The target was thiosulfate sulfurtransferase from Halalkalibacter wakoensis, a member of an enzyme family that moves sulfur from thiosulfate to an acceptor. The site was a largely nonpolar surface where a loop ran alongside a helix.

Target sequence: MIGEKDIVIFDVRSPEEYKGEKILAKRGGHIPSAVNLEWNRVLEKEIPIYKPAEEIDLLLKKAGVTRDKRVVVYCHKAMRASHMYVTLRLMGFENLTVYEGSWIEWGNDPHTPVTNPS

The binder was a nanobody (VHH) with this starting sequence: QVQLVESGGGLAKPGGSLRLSCVATGTIIQVLIMGWYRQAPGKDRELVAEINKYGRIIYADSVKGRFTISRDDAKNAVYLQMSDLKSEDTAVYYCNILMGIELGGRYPPVSYWGQGTRVTVSS

The two are predicted to dock like this:
Amino acid sequence: MIGEKDIVIFDVRSPEEYKGEKILAKRGGHIPSAVNLEWNRVLEKEIPIYKPAEEIDLLLKKAGVTRDKRVVVYCHKAMRASHMYVTLRLMGFENLTVYEGSWIEWGNDPHTPVTNPS
Amino acid sequence: QVQLVESGGGLAKPGGSLRLSCVATGTIIQVLIMGWYRQAPGKDRELVAEINKYGRIIYADSVKGRFTISRDDAKNAVYLQMSDLKSEDTAVYYCNILMGIELGGRYPPVSYWGQGTRVTVSS
Repeated sequence: MIGEKDIVIFDVRSPEEYKGEKILAKRGGHIPSAVNLEWNRVLEKEIPIYKPAEEIDLLLKKAGVTRDKRVVVYCHKAMRASHMYVTLRLMGFENLTVYEGSWIEWGNDPHTPVTNPS
Repeated sequence: QVQLVESGGGLAKPGGSLRLSCVATGTIIQVLIMGWYRQAPGKDRELVAEINKYGRIIYADSVKGRFTISRDDAKNAVYLQMSDLKSEDTAVYYCNILMGIELGGRYPPVSYWGQGTRVTVSS
């Protein structure tokens, strides 16, 4: 799945986790080729309700998450990913998967590839 | 807690109509998706129709053109207008809602189910 043109790996953790600045497993960083948008960016800040649909679409498109691709969502332990899965379902995405193992599995396995920009 | 109360089921003849209603009560923050599922004896539960907060609607192929879903957010209610009923529409119909994110997203969105309302279509 990593690097495939019709698949987007979608890391919904904080930018600090994605960049390897905040390390919550044995290794920091992200799955190679993953794009990042923190899960709660689709919510209003003062009262955590969903933003207007057009605004969410722009955020997703800017992150590289589009409906023509298979979207695989992950976070640290799949909780935040489940929130983004619901968001994507609300926005009409159909080809969705949550990687249940998420970063706690991937980052703790010494044999998985990692991108660590830090 | 959230409770769902369905109504409007019953007996209909082929070609007839029924209107199902479902009202959600309790602690309601944001209802993201409201929908109807059905389960016939000996079969798996299947989606009939759903409508989300942005107005997007999905119908099962078997009911397109015959059933219409709508929602009333002021009443936290979802409706299913069933027309041109067929014997294969016989099932228990369940209301489902997906409740929105609360308290900074500490919990995943939660589904709630009604107890079901029986629809029987027979001559």

Residues are numbered sequentially along each chain, not by an antibody scheme. All structures and effects on binding came from computation, and none was measured.

In the starting model, the binder's L32 and I33 in CDR1, with N52 and Y54 in CDR2, surrounded target L90. Binder E50 formed a salt bridge with target R89, while CDR3 reached target L43, Y50, H83 and V86. Each mutant was compared with the parent sequence, meaning the best design at that point.

## Mutant 1: I33V+Y54L

The predicted effect of I33V+Y54L was strongly negative. In the parent sequence, I33 rested on target L90, while Y54 hydrogen-bonded to the backbone of target K51 and covered P52, A53, L90 and M91. The mutant could not be placed reliably on the target. Both replacements shrank a contacting side chain, and leucine lacks tyrosine's ring and hydroxyl, so either could have been responsible. Neither was kept.

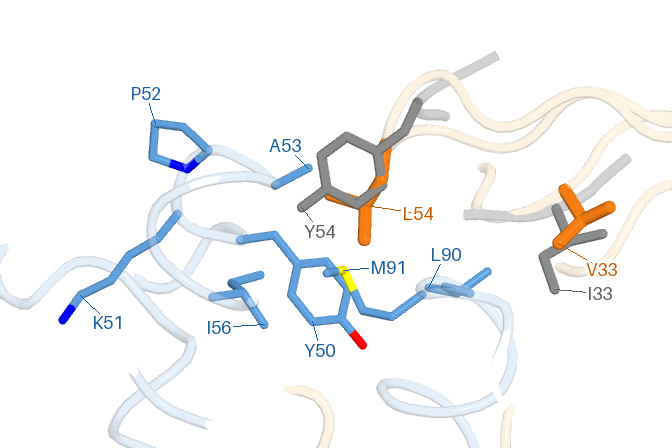
Y54L and I33V, with old side chains in gray, new ones in orange and target residues, including K51, P52 and L90, in blue. Each close-up shows one of several predicted models, with close polar atoms joined by dashes; some don't hold up in repeat predictions, and the text doesn't count them.

## Mutant 2: I29L+Y107F

I29L+Y107F was predicted to strengthen binding. In CDR1, I29 had made no lasting contact, whereas leucine reached I47 and I49 in the target loop, and neighboring Q30 gained a hydrogen bond to the backbone of target P48. In CDR3, residue 107 exchanged a backbone hydrogen bond to target H83 for contact with M79. Added nonpolar contact at either position could explain the gain, and both replacements entered the parent sequence.

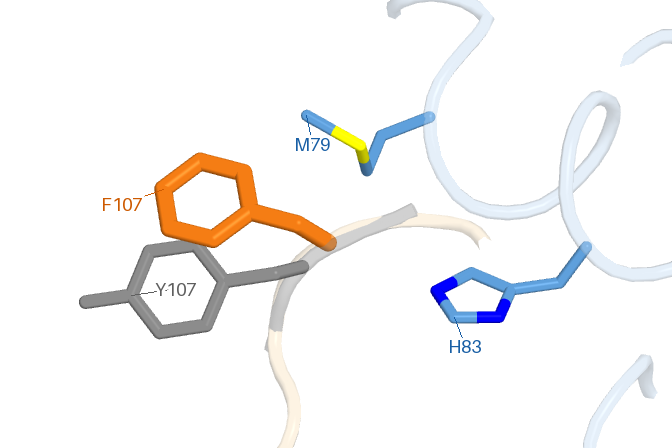
Y107F beside target M79 and H83.

## Mutant 3: E102Y

E102Y, in CDR3, was computed to be favorable and was carried forward. The glutamate had only grazed target P48, and the tyrosine found no consistent partner, so its own contacts did not explain the result. The benefit may have been indirect: binder L98 now met target V86, and the backbones of G105 and F107 hydrogen-bonded to target H83, although contacts with target I47, P48 and M79 were lost.

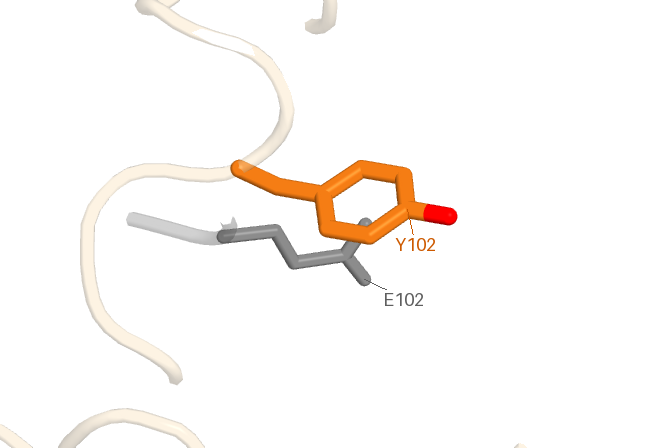
E102Y, with no target residue near enough to be drawn.

## Mutant 4: I101D

I101D was predicted to impair binding severely. This CDR3 isoleucine had lain against target L43, Y50 and H83, and aspartate held none of them. Binder F107 also lost its backbone hydrogen bond to H83. A carboxylate is costly to withdraw from water, which probably made it a poor match for this mostly nonpolar patch. I101 was retained.

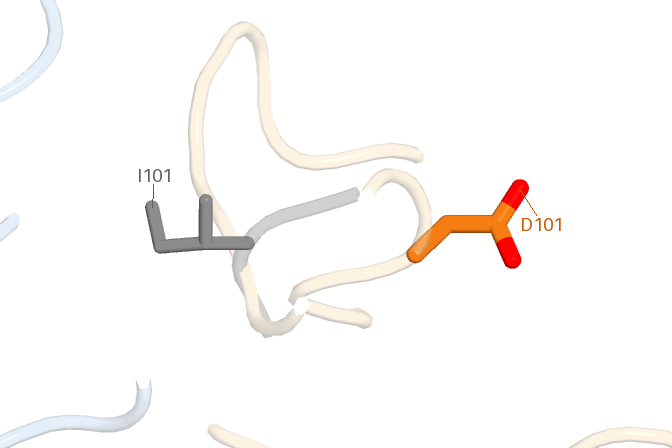
I101D, with the old binder laid onto the new pose and no target residue close enough to show.

## Mutant 5: Y54R+P108G

For Y54R+P108G, the predicted effect was large and negative, and the parent sequence stood. Y54 had engaged target K51, P52, A53 and L90, and P108 in CDR3 had touched target M79. No dependable model of the new complex emerged. Arginine may have suited the nonpolar surface poorly, or glycine may have loosened a loop that proline had restrained.

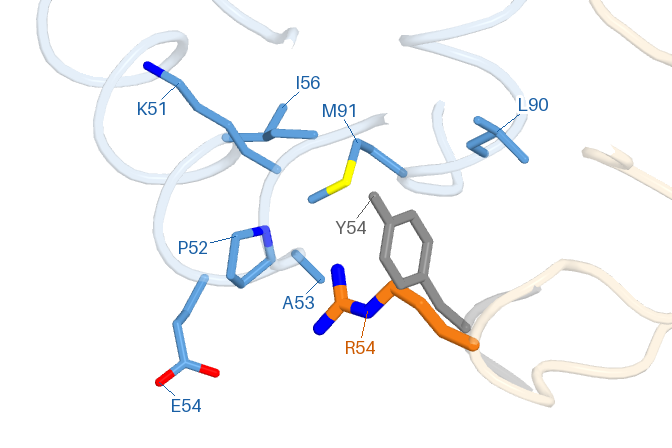
Y54R laid onto the earlier design's pose, near target K51, P52, A53, L90 and M91.

## Mutant 6: K53L+G100F

K53L+G100F was predicted to improve binding greatly. In CDR2, K53 had only skimmed target Y50, but leucine settled against both Y50 and L90. In CDR3, G100 had made no stable contact, whereas phenylalanine met target Y50, H83 and V86. Binder L29 also gained target I47 and P48.

The two replacements thus put nonpolar side chains from different loops against the same target tyrosine. The extra burial probably outweighed the losses, which included the salt bridge from binder E50 to target R89, though the share of each replacement was not separated. This mutant became the parent sequence.

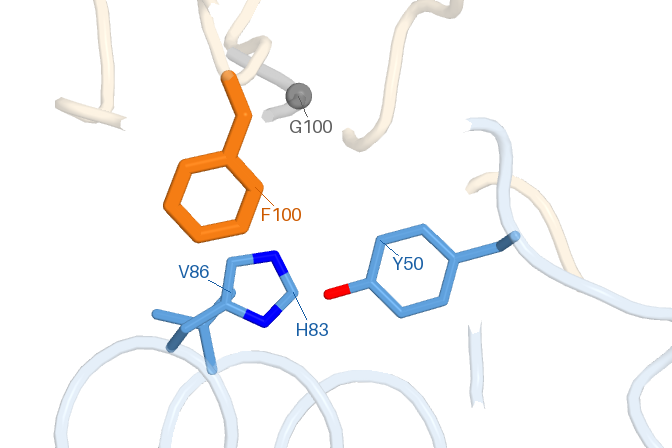
G100F with target Y50, H83 and V86.

## Mutant 7: I33S+R56N

I33S+R56N was computed to be unfavorable and was dropped. The small, polar serine gave up the contact of I33 with target L90. In CDR2, R56 had leaned on target G92, while asparagine instead hydrogen-bonded to the backbone of L90. That new bond apparently did not repay the lost packing.

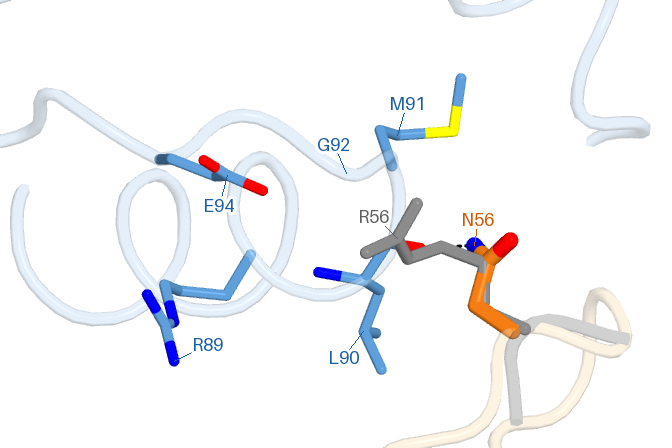
R56N near target R89, L90, M91, G92 and E94.

## Mutant 8: L53R+Y102M

L53R+Y102M was predicted to weaken binding sharply. L53 had bridged target Y50 and L90. Y102, which had no partners when introduced, by now lay among target W39, L43, P48 and H83 and hydrogen-bonded to H83. The mutant's position on the target was uncertain, so a charge at 53 and the loss of the phenol at 102 both remained plausible causes. The parent sequence was unchanged.

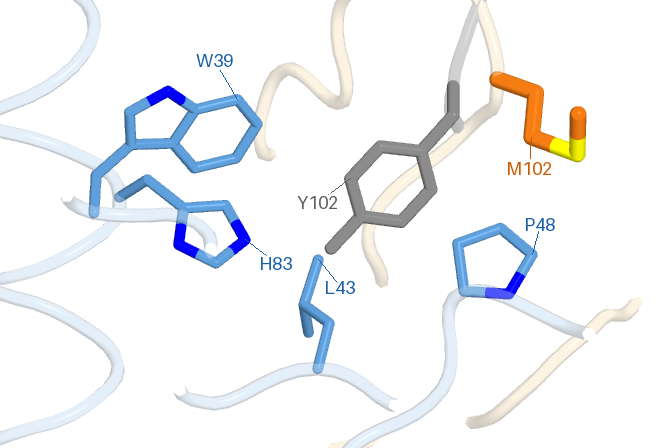
Y102M with target W39, L43, P48 and H83.

## Mutant 9: L29I+F100L

L29I+F100L had a negative predicted effect and was not adopted. L29 had run along target I47, P48 and I49, whereas isoleucine only brushed I47 and I49. Leucine at 100 kept target Y50 but missed H83 and V86, and binder Y102 lost target W39 and L43. Both replacements were still hydrophobic, which suggested that shape and reach mattered too.

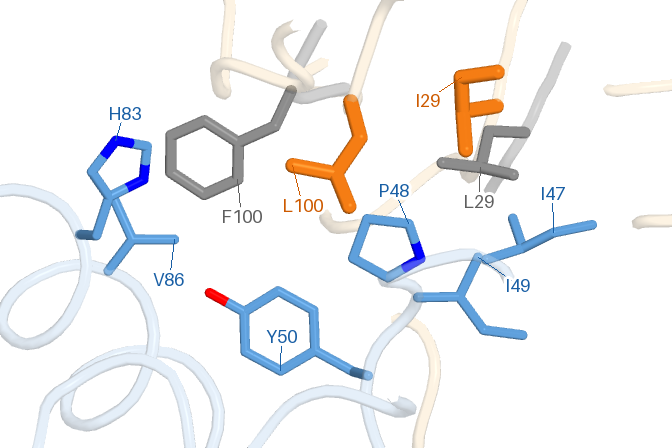
F100L and L29I with target I47 through Y50, H83 and V86.

## Mutant 10: F107W

F107W was predicted to impair binding. In the parent sequence, F107 contacted target W39, M79, R80 and H83. Tryptophan kept only W39 and added P48, while binder Y102 lost target W39, L43 and P48. The larger ring seemed to compete with Y102 for the same surface, and phenylalanine stayed.

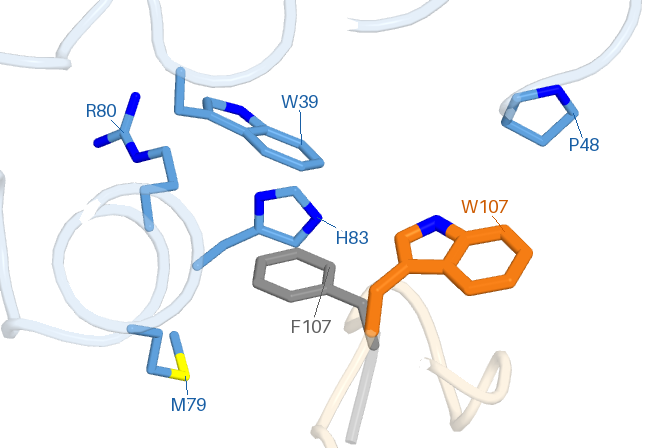
F107W among target W39, P48, M79, R80 and H83.

## Mutant 11: N52L+F100S

The pair N52L+F100S was computed to be unfavorable. Leucine at 52 still touched target L90, but its side chain could not make asparagine's hydrogen bond to the L90 backbone. Serine held none of the contacts of F100. The salt bridge from binder E50 to target R89 returned, evidently without making up the difference, and the mutant was set aside.

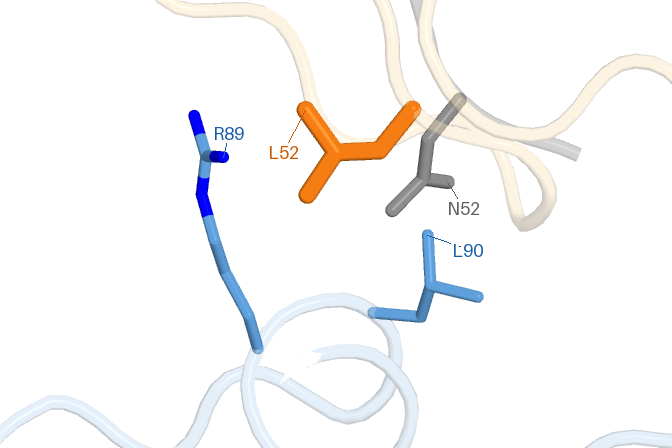
N52L next to target R89 and L90.

## Mutant 12: L53Y+F100H

L53Y+F100H was predicted to weaken binding greatly and was discarded. Tyrosine at 53 lost leucine's hold on target Y50 and L90, and histidine at 100 made only glancing contact with target L43, P48, Y50 and H83. Tyrosine may have been too bulky, and histidine too small or polar, so an aromatic ring did not by itself ensure a fit.

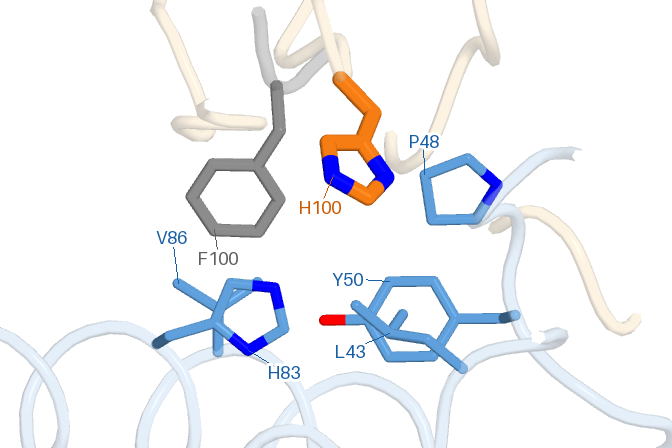
F100H with target L43, P48, Y50, H83 and V86.

## Mutant 13: F100K+F107W

With F100K+F107W, the predicted effect was negative, and neither replacement was kept. Lysine lay against target Y50 and hydrogen-bonded to H83 but lacked phenylalanine's contact with V86. Tryptophan left all the partners of F107 for target P48. Since F107W alone was already computed to be unfavorable, the contribution of lysine remained unclear.

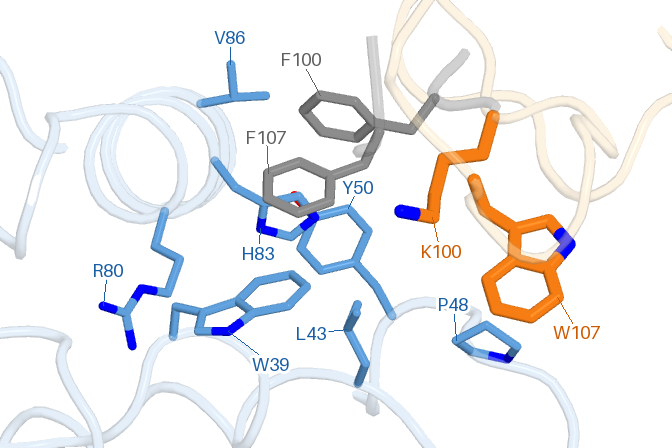
F100K and F107W near target W39, P48, Y50, H83 and V86.

## Mutant 14: L29Y+Y102F

L29Y+Y102F was computed to be highly unfavorable, leaving the parent sequence in place. Of the contacts made by L29, tyrosine retained only a faint one with target I49. Phenylalanine at 102 kept target P48 but lost W39, L43 and H83, and binder F107 lost target M79 and R80. The hydrogen bond from Y102 to H83 may have helped organize CDR3, though the replacement at 29 could also have caused the decline.

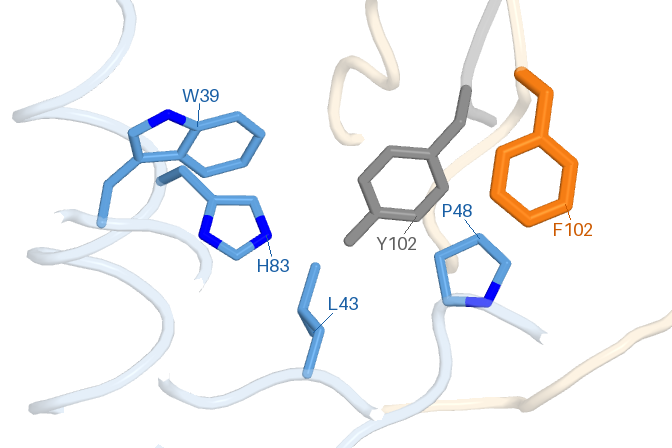
Y102F beside target W39, L43, P48 and H83.

## Mutant 15: F100I

F100I was predicted to impair binding severely and was rejected. Isoleucine touched I49 and Y50 in the target loop but no longer reached H83 and V86 in the helix. Binder L29, L53 and Y102 lost contacts as well. This single replacement isolated the importance of F100, whose flat ring probably spanned loop and helix in a way that the β-branched isoleucine could not.

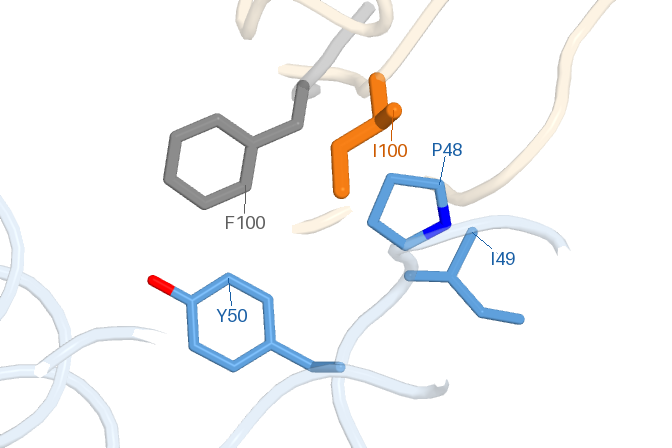
F100I near target P48, I49 and Y50, with the old binder laid onto the new pose.

## Mutant 16: L29I+F100G

L29I+F100G had a strongly negative predicted effect and was not carried forward. I29 scarcely reached target I49, glycine lost the contacts of F100, and binder Y102 came away from target L43 and H83. This mutant differed from the less impaired L29I+F100L only at position 100, suggesting that leucine had preserved part of the ring's contribution.

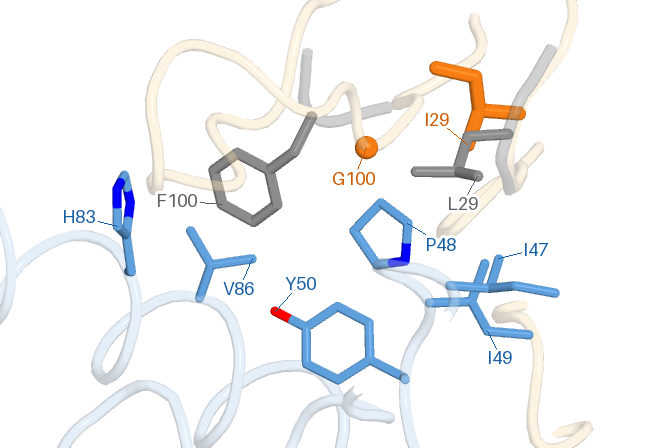
L29I and F100G with target I47 through Y50, H83 and V86.

## Mutant 17: L29A+Y54T

L29A+Y54T was predicted to weaken binding greatly. Alanine lost contact with target I47, P48 and I49. Threonine merely grazed target L90, giving up the hydrogen bond of Y54 to the K51 backbone and its contacts with P52, A53 and M91. Both side chains were probably too short for their sites, and neither was kept.

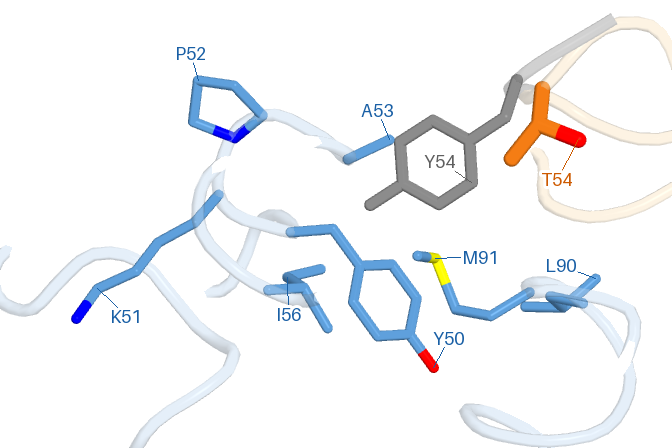
Y54T near target K51, P52, A53, L90 and M91.

## The resulting design

The best design overall was mutant 6, which carried I29L+K53L+G100F+E102Y+Y107F. It was predicted to bind far better than the starting nanobody, and its interface was modelled with confidence.

Final sequence: QVQLVESGGGLAKPGGSLRLSCVATGTILQVLIMGWYRQAPGKDRELVAEINLYGRIIYADSVKGRFTISRDDAKNAVYLQMSDLKSEDTAVYYCNILMFIYLGGRFPPVSYWGQGTRVTVSS

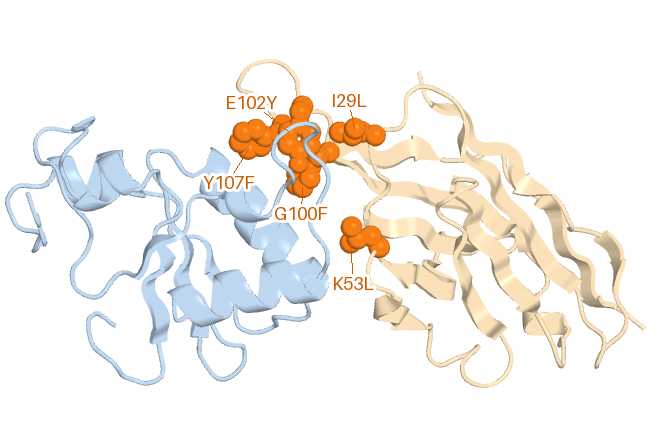
The final complex, with the target in pale blue, the binder in pale orange and side chains that differ from the start as orange spheres.

## What the target favored

The predictions favored closely fitted nonpolar side chains around target Y50, H83 and L90. In CDR3, this meant phenylalanine at 100 to span target Y50, H83 and V86, tyrosine at 102 to cover W39, L43 and P48 and hydrogen-bond to H83, and phenylalanine at 107 to reach M79 and R80. Single replacements supported each of these choices, as well as isoleucine over aspartate at 101, although I101 was not among the final contacts.

In CDR1 and CDR2, where the evidence came from paired replacements, the models favored leucine at 29 along target I47 to I49, isoleucine at 33 on L90, and leucine at 53 against Y50 and L90. Binder N52 and Y54 combined packing with hydrogen bonds to the target backbone. Binder Q30 and L32 also lined the interface but were never varied.

The predictions disfavored mutants that shortened these side chains, brought charge onto the nonpolar surface, or put bulkier rings at 29, 53 or 107. Even isoleucine at 100 was costly, and neither an added hydrogen bond nor a recovered salt bridge rescued a mutant that had lost nonpolar packing.